Reading an antibody interface on a SpoIIAA-like protein

The target, a SpoIIAA-like protein from Geothermobacter hydrogeniphilus: MDLWFDEKNNIAYIVLTGTLNKDIVLEALESTINCDKYKNGMCRLWDLRNADFSELKSEDIMSIATKSCKLSSTVSEVNVAIVVKDDLDYGLSRMFQSYTNRTSQNMVFRTIEEAEQWLMEVG

The starting antibody Fv: VH: EVQLVESGGGLVQPGGSLRLSCAASGFTFSYSQMHWVRQAPGKGLEWVASIFVIFGDTYYADSVKGRFTISADTSKNTAYLQMNSLRAEDTAVYYCARAGDGDRPDYGGMHYWGQGTLVTVSS VL: DIQMTQSPSSLSASVGDRVTITCRASQSIFHNLAWYQQKPGKAPKLLIYSAIFLLSGVPSRFSGSRSGTDFTLTISSLQPEDFATYYCQQIADIPYTFGQGTKVEIK

Folding the sequences together gives this model.
Amino acid sequence: MDLWFDEKNNIAYIVLTGTLNKDIVLEALESTINCDKYKNGMCRLWDLRNADFSELKSEDIMSIATKSCKLSSTVSEVNVAIVVKDDLDYGLSRMFQSYTNRTSQNMVFRTIEEAEQWLMEVG
Amino acid sequence: EVQLVESGGGLVQPGGSLRLSCAASGFTFSYSQMHWVRQAPGKGLEWVASIFVIFGDTYYADSVKGRFTISADTSKNTAYLQMNSLRAEDTAVYYCARAGDGDRPDYGGMHYWGQGTLVTVSS
Amino acid sequence: DIQMTQSPSSLSASVGDRVTITCRASQSIFHNLAWYQQKPGKAPKLLIYSAIFLLSGVPSRFSGSRSGTDFTLTISSLQPEDFATYYCQQIADIPYTFGQGTKVEIK
Repeated sequence: MDLWFDEKNNIAYIVLTGTLNKDIVLEALESTINCDKYKNGMCRLWDLRNADFSELKSEDIMSIATKSCKLSSTVSEVNVAIVVKDDLDYGLSRMFQSYTNRTSQNMVFRTIEEAEQWLMEVG
Repeated sequence: EVQLVESGGGLVQPGGSLRLSCAASGFTFSYSQMHWVRQAPGKGLEWVASIFVIFGDTYYADSVKGRFTISADTSKNTAYLQMNSLRAEDTAVYYCARAGDGDRPDYGGMHYWGQGTLVTVSS
Repeated sequence: DIQMTQSPSSLSASVGDRVTITCRASQSIFHNLAWYQQKPGKAPKLLIYSAIFLLSGVPSRFSGSRSGTDFTLTISSLQPEDFATYYCQQIADIPYTFGQGTKVEIK
């Protein structure tokens, strides 16, 4: 996991590679939020273009969504961009988005540039 | 090029059954979320049902729950809407639609629509 | 369920007019709203996604905005091809409810 912060634009960048499972994703989320540089309401950009979602199941997507919704229950609006390469990863990210849209704003992209533009416009 | 083509509409008596088909091409069907949206003559749009094709998870409007079944056949790239116990208020043009896909940012909305198929339920 | 209250139900306007259509959500949906155009006998076409972003190929006279739970579609200078019915739709939670529609007619 690579985690870095663009403090000027108020974005946390989370890079995951390799085969993902529920525990890897949840641990990455916990590490990001507990980092000293992470400020409440900071936008998140997940760069998952080199990640493999093939081991994720419907139950895993729901568990990740539930944890994300709990965090989004704060008073601040949280915008999350998810950047993926493969059609499977895109489809599963769309499923995650569908479960979380009631408590936060999530959007799925194929490029970092489009994700960054979207985060700046909605934030 | 993304295409959605509905078929199977027609005239049916109250209490009857009808199966609609949505033949899909130009995208990876297995990783898609597919929708049915209907429009009664002279009325607005109403969401009917959705499926996440990959896991087969389905969702329905309360007005059709228990009577309609959405399904997908990945070997034929086709989504279906089985409509049972039809009522006069089910008379509408039925559209299949697809949320955004992998070539562009996830639009969050229903970007691709078929041309619709008319279902008339009358005694 | 999230209710979408769209207004007006219809309006009459001339070519070149500025047209404004509004939707109000019954609860917060953030930017999870889409705008569609529908012409008679045709399927809806997506115009705006995430409340404020114009779909590629849609003319720049269309714009969307959000203020809390209030959403606005604006046509800055109405053209002959813009006479249609417009719908908003929330995509925050199932059921994915639409507004009732706004018919834009020639004055």

The site spans a helical stretch of the target from Asp87 to Asn101, the loop and strand that follow, and a later helix carrying Trp118. The heavy chain mostly covers the first stretch, while the light chain reaches from Asn101 across to Trp118. Every structure and binding outcome here is a computer prediction, and nothing has been measured.

Numbering is sequential along each chain. Each trial makes several replacements in the template, meaning the best design so far.

What happens with alanine in place of heavy-chain His111, arginine in place of light-chain Ile52 and tyrosine in place of light-chain Ile91? Predicted affinity is lower. Arg52 gains a hydrogen bond to the backbone of the target's Glu121, Tyr91 keeps the backbone bond to the target's Asn101, and position 111 stays out of contact. Heavy-chain Asp106 loses its packing against the target's Tyr90, but the cause of the decline is unclear.

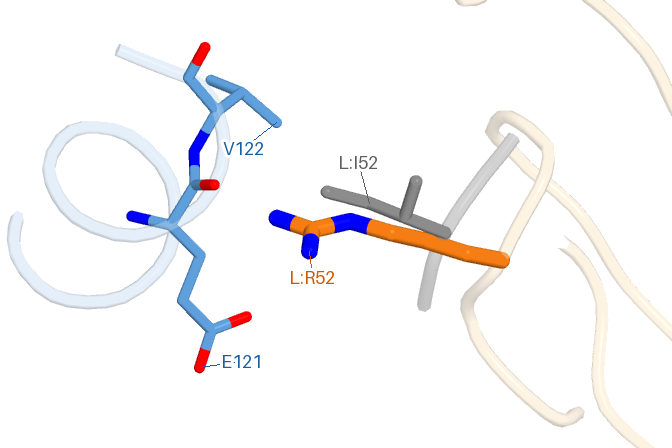
Arginine in place of light-chain Ile52 near the target's Glu121 and Val122, with the old side chain gray, the new one orange and target residues blue. Throughout, dashed lines are the polar contacts of just the one model drawn; the description keeps to bonds found in a majority of the models.

How about arginine in place of heavy-chain Phe52 and alanine in place of heavy-chain Tyr59? The design ranks far lower. Phe52 lies against the target's Met95 in the template, and Tyr59 hydrogen-bonds to its Tyr99. Without them, the prediction cannot place the antibody reliably. A charge beside greasy methionine and the loss of a ring are both plausible causes.

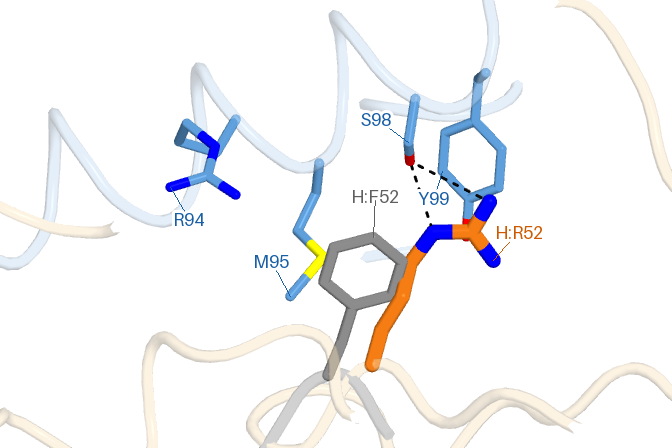
Arginine in place of heavy-chain Phe52, with the target's Arg94, Met95, Ser98 and Tyr99.

What about leucine in place of light-chain Ile52 and asparagine in place of light-chain Asp93? The ranking is about level, and the template stays. Leucine only grazes the target's Glu121 and Val122, as isoleucine does. Asn93 gives up contact with the target's Arg102, apparently at little cost.

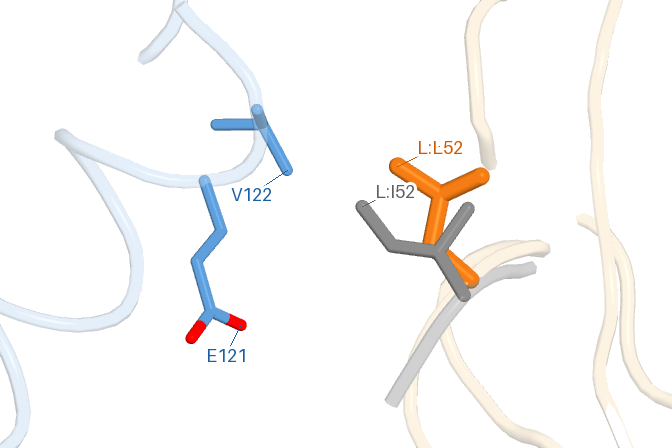
Leucine in place of light-chain Ile52, beside the target's Glu121 and Val122.

What comes of proline in place of heavy-chain Ala99 and phenylalanine in place of heavy-chain His111? This design comes out ahead in the prediction and becomes the template. Position 99 still just brushes the target's Arg94, and position 111 has no lasting contact. Around them, heavy-chain Gln33 and Gly100 gain backbone-mediated hydrogen bonds with Arg94, while heavy-chain Asp106 loses several contacts. The replacements may work indirectly, by reshaping the third heavy-chain loop.

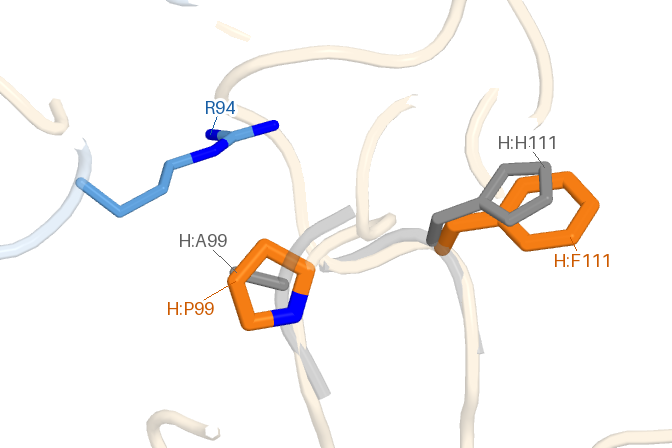
Proline in place of heavy-chain Ala99 and phenylalanine in place of heavy-chain His111, with the target's Arg94.

Next, what of tyrosine in place of heavy-chain Asp101, tryptophan in place of heavy-chain Gly102 and serine in place of light-chain Asn32? Predicted affinity is essentially unchanged, so the template stands. The new rings trade backbone bonds with the target's Arg110 and Tyr90 for packing around Tyr90 and hydrogen bonds to its Asp87. Ser32 loses the bond to the side chain of the target's Asn101 but keeps the one to its backbone. Gains and losses may cancel.

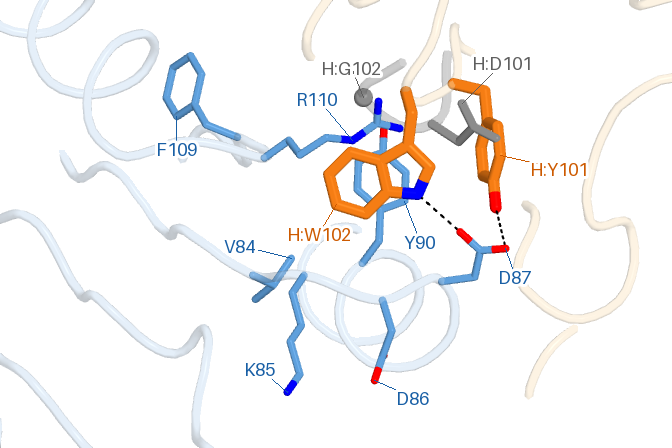
Tryptophan in place of heavy-chain Gly102 and tyrosine in place of heavy-chain Asp101, near the target's Val84, Asp87, Tyr90 and Arg110.

How does the template take phenylalanine in place of heavy-chain Tyr31 and histidine in place of light-chain Phe30? The modelled interface deteriorates. Phe31 rests on the target's Asp87 and Leu88 just as tyrosine does. His30 gains a hydrogen bond to the backbone of the target's Thr103 but stops covering Gln105, which makes this smaller, more polar ring the likelier cause.

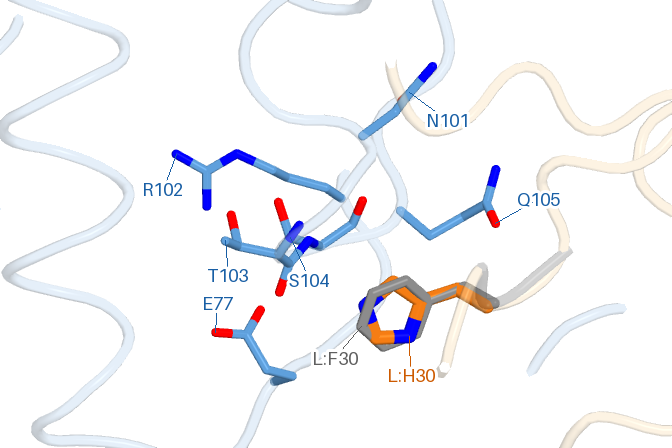
Histidine in place of light-chain Phe30, among the target's Glu77, Thr103, Ser104 and Gln105.

And threonine in place of heavy-chain Gly102, histidine in place of light-chain Phe30 and leucine in place of light-chain Ile91? The design is predicted to bind more weakly. Here His30 keeps the old packing and hydrogen-bonds to the target's Glu77, so lost coverage of Gln105 cannot explain both histidine results. Leu91 retains the bond to the target's Asn101. Thr102 leans on the target's Arg110, but its backbone bond to Tyr90 disappears, as do those made by its neighbours, suggesting a disturbed loop.

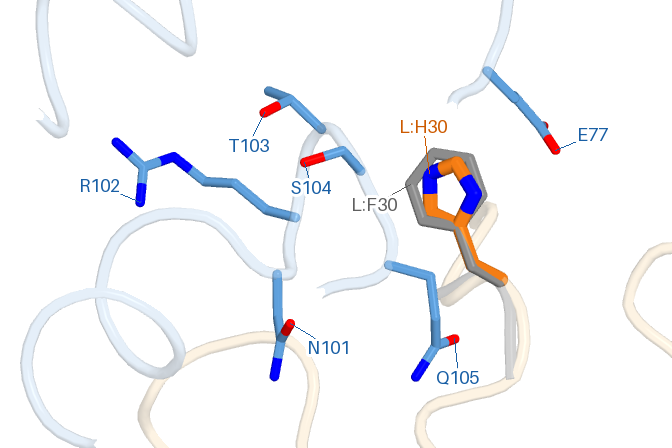
Histidine in place of light-chain Phe30, with the target's Glu77 and the stretch from Asn101 to Gln105.

What follows from proline in place of light-chain Asn32 and serine in place of light-chain Ala92? The result comes out far behind in the prediction. Proline still touches the target's Asn101, but it has no hydrogen to donate and Asn32's hydrogen bonds vanish. Ser92 loses the backbone pairing with the target's Arg102. Together they seem to loosen the light chain's hold on this turn.

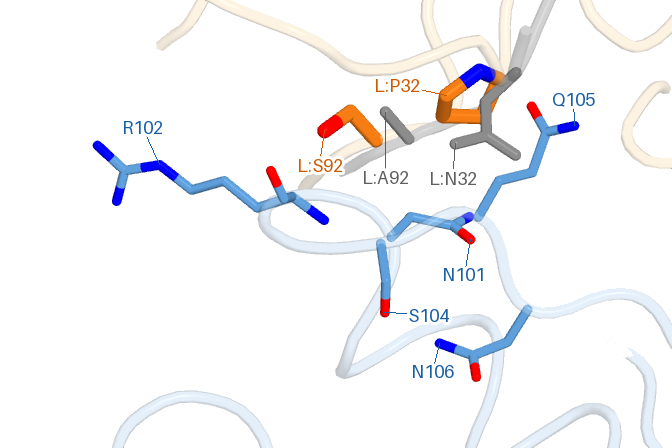
Proline in place of light-chain Asn32 and serine in place of light-chain Ala92, near the target's Asn101, Arg102 and Gln105.

What do proline in place of heavy-chain Gly108, tyrosine in place of light-chain Phe30 and arginine in place of light-chain Ser50 do? The design ranks lower. Pro108 settles against the target's Gln97, Tyr30 adds a bond to its Thr103 backbone, and Arg50 trades serine's bond to the target's Trp118 for contacts with Gln105 and Met107. Heavy-chain bonds to the target's Tyr99 and Arg110 are lost, so the local gains may come at the expense of overall fit.

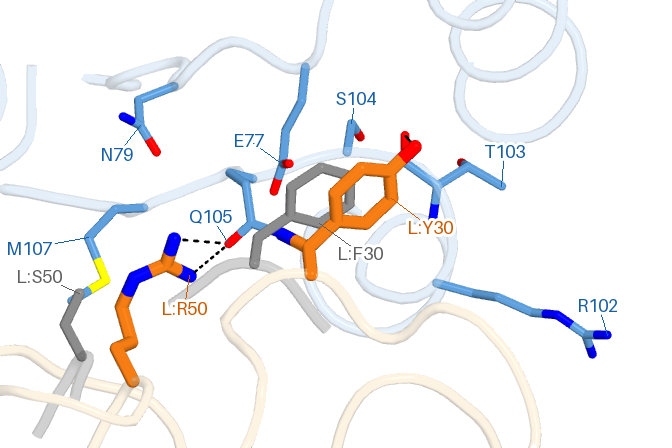
Tyrosine in place of light-chain Phe30 and arginine in place of light-chain Ser50, with the target's Glu77, Thr103, Gln105 and Met107.

How do valine in place of heavy-chain Thr28 and arginine in place of heavy-chain Gly100 fare? Predicted affinity falls. Valine matches threonine's shape but lacks the hydroxyl that bonds to the target's Asp87. Arg100 loses glycine's backbone bond to the target's Arg94 and brings a like charge near it. Either loss could matter.

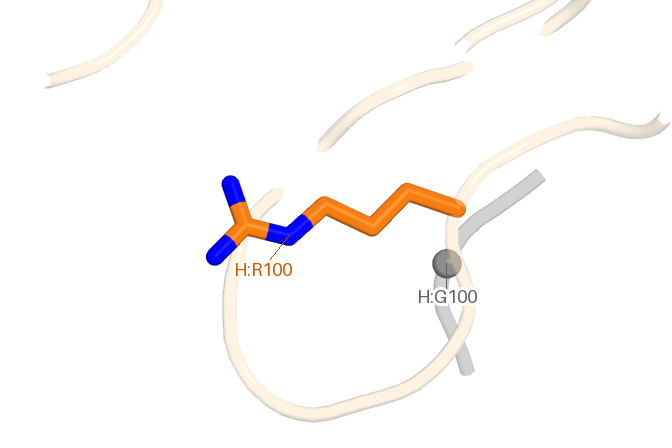
Arginine in place of heavy-chain Gly100, with no target residue near enough to be drawn.

What about glutamate in place of heavy-chain Gln33, leucine in place of light-chain Pro95 and tryptophan in place of light-chain Tyr96? The modelled interface improves, and the new template carries all three. Where glutamine bonds to the backbone of the target's Arg94, glutamate forms a salt bridge with its positive side chain. Neither light-chain replacement keeps in contact with the target, so charge pairing is the most visible explanation, though it is not tested alone.

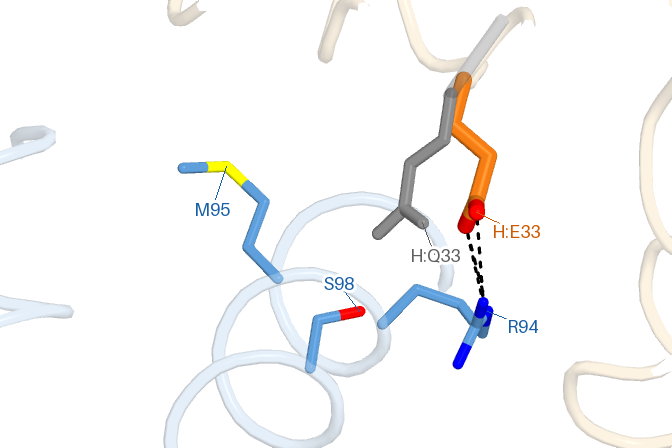
Glutamate in place of heavy-chain Gln33, facing the target's Arg94, Met95 and Ser98.

What happens with glycine in place of heavy-chain Phe55, serine in place of heavy-chain Gly56 and glutamate in place of light-chain Ile91? The design is predicted to bind more tightly and takes over as the template. Phe55's packing against the target's Lys57, Ser58, Leu92 and Met95 is gone, and the other replacements make little or no contact. However, heavy-chain Ile54, Pro99 and Tyr107 gain contacts with the target's Gly91, Arg94 and Arg110, respectively. Removing the ring may let the heavy chain seat differently.

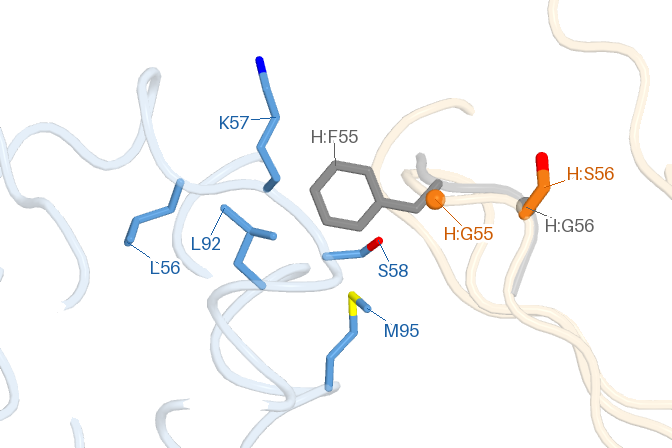
Glycine in place of heavy-chain Phe55 and serine in place of heavy-chain Gly56, near the target's Lys57, Ser58, Leu92 and Met95.

How about leucine in place of heavy-chain Gly55, methionine in place of heavy-chain Gly102 and tyrosine in place of light-chain Ile94? Predicted affinity is far lower. Leu55 restores the contacts phenylalanine once made, while heavy-chain Ile54 and Pro99 lose their recent gains, consistent with bulk here altering the seating. Met102 adds packing against the target's Asp87 and Tyr90, but Tyr94 gives up isoleucine's contact with its Tyr99, so the blame may be shared.

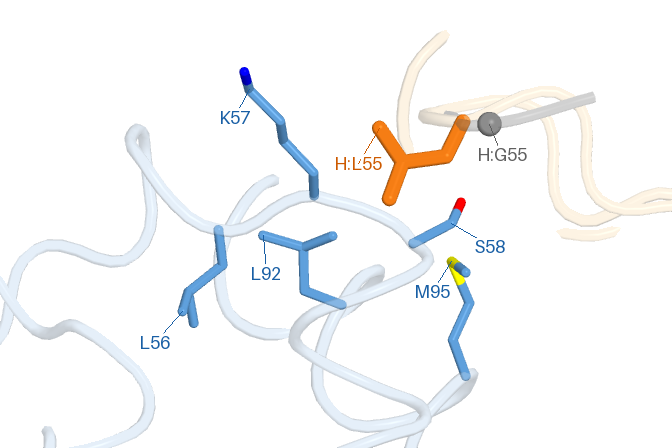
Leucine in place of heavy-chain Gly55, with the target's Lys57, Ser58, Leu92 and Met95.

What comes of glutamine in place of heavy-chain Asp57 and proline in place of light-chain Asn32? The modelled interface deteriorates sharply. The longer Gln57 bonds to the target's Tyr99, while heavy-chain Tyr59 loses its own bond there. Pro32 forfeits the hydrogen bonds to the target's Asn101 and Gln105. A second large drop with this proline points to those bonds being important.

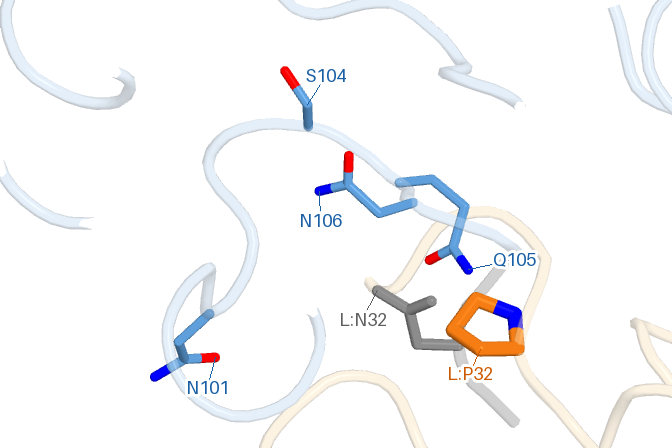
Proline in place of light-chain Asn32, beside the target's Asn101 and Gln105.

And proline in place of heavy-chain Asp101 with tryptophan in place of light-chain Phe30? This pair comes out behind in the prediction. Proline loses aspartate's packing against the target's Tyr90 and its backbone bond to Arg110. Trp30, although larger, no longer covers the target's Thr103 and Ser104, suggesting a poorer match in shape.

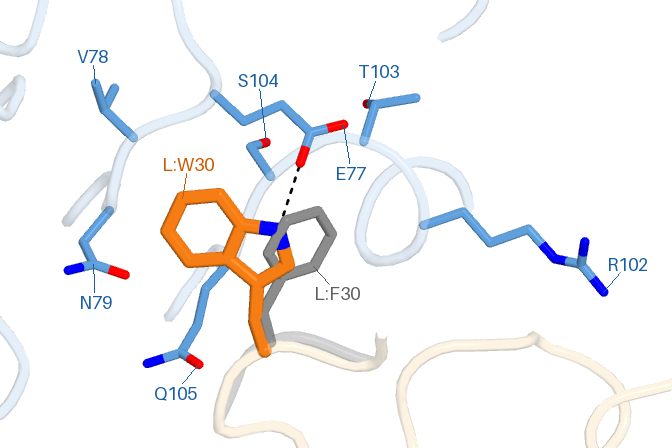
Tryptophan in place of light-chain Phe30, near the target's Glu77, Thr103, Ser104 and Gln105.

What of phenylalanine in place of Tyr31, histidine in place of Tyr59 and aspartate in place of Gly100, all in the heavy chain? The design ranks about the same, and the template is kept. Phe31 preserves packing with the target's Asp87 and Leu88, and His59 still touches and bonds to its Tyr99. Asp100 loses the backbone bond to the target's Tyr90, perhaps offset by heavy-chain Asp57 regaining a bond to Tyr99.

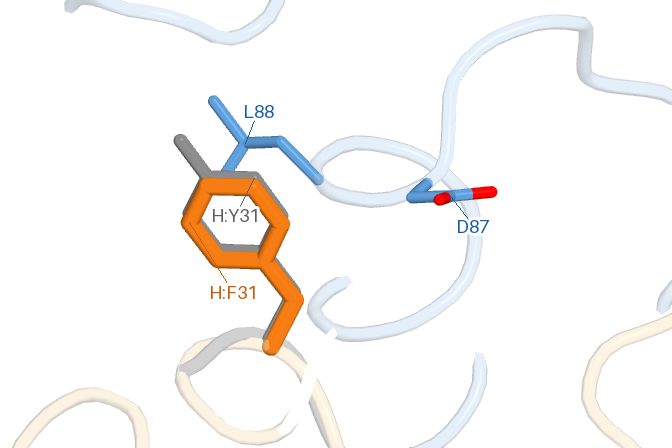
Phenylalanine in place of heavy-chain Tyr31, against the target's Asp87 and Leu88.

The best design overall ranks far higher than the start and has a confidently predicted interface. It carries heavy-chain Glu33, Gly55, Ser56, Pro99 and Phe111, plus light-chain Glu91, Leu95 and Trp96.

Its sequence: VH: EVQLVESGGGLVQPGGSLRLSCAASGFTFSYSEMHWVRQAPGKGLEWVASIFVIGSDTYYADSVKGRFTISADTSKNTAYLQMNSLRAEDTAVYYCARPGDGDRPDYGGMFYWGQGTLVTVSS VL: DIQMTQSPSSLSASVGDRVTITCRASQSIFHNLAWYQQKPGKAPKLLIYSAIFLLSGVPSRFSGSRSGTDFTLTISSLQPEDFATYYCQQEADILWTFGQGTKVEIK

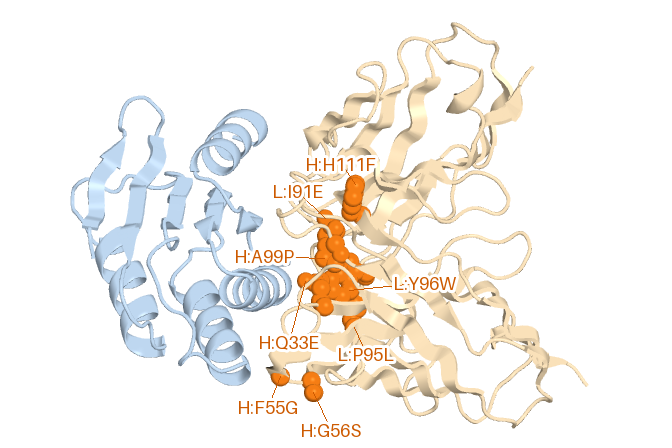
The whole final complex, with the target pale blue, the binder pale orange and side chains that differ from the start as orange spheres.

So what does this target want? With the caveat that no replacement is tested alone, the predictions favor an acid at heavy-chain position 33 facing the target's Arg94, phenylalanine at heavy-chain 52 against its Met95, and a hydrogen-bonding ring at heavy-chain 59 for its Tyr99. Heavy-chain Thr28 and an aromatic ring at 31 cover the target's Asp87, while heavy-chain Tyr107, never varied, lies across its Tyr90 and the stretch from Met107 to Arg110.

In the light chain, the predictions favor a hydrogen-bond donor at 32 for the target's Asn101, alanine at 92 for backbone pairing with its Arg102, and serine at 50 for its Trp118. Phenylalanine at light-chain 30 looks worth keeping, since every design with another ring there ranks lower. The main things to avoid are proline at light-chain 32 or heavy-chain 101, arginine at heavy-chain 52 or 100, and bulk at heavy-chain 55, where extra contact appears to matter less than how the whole antibody sits.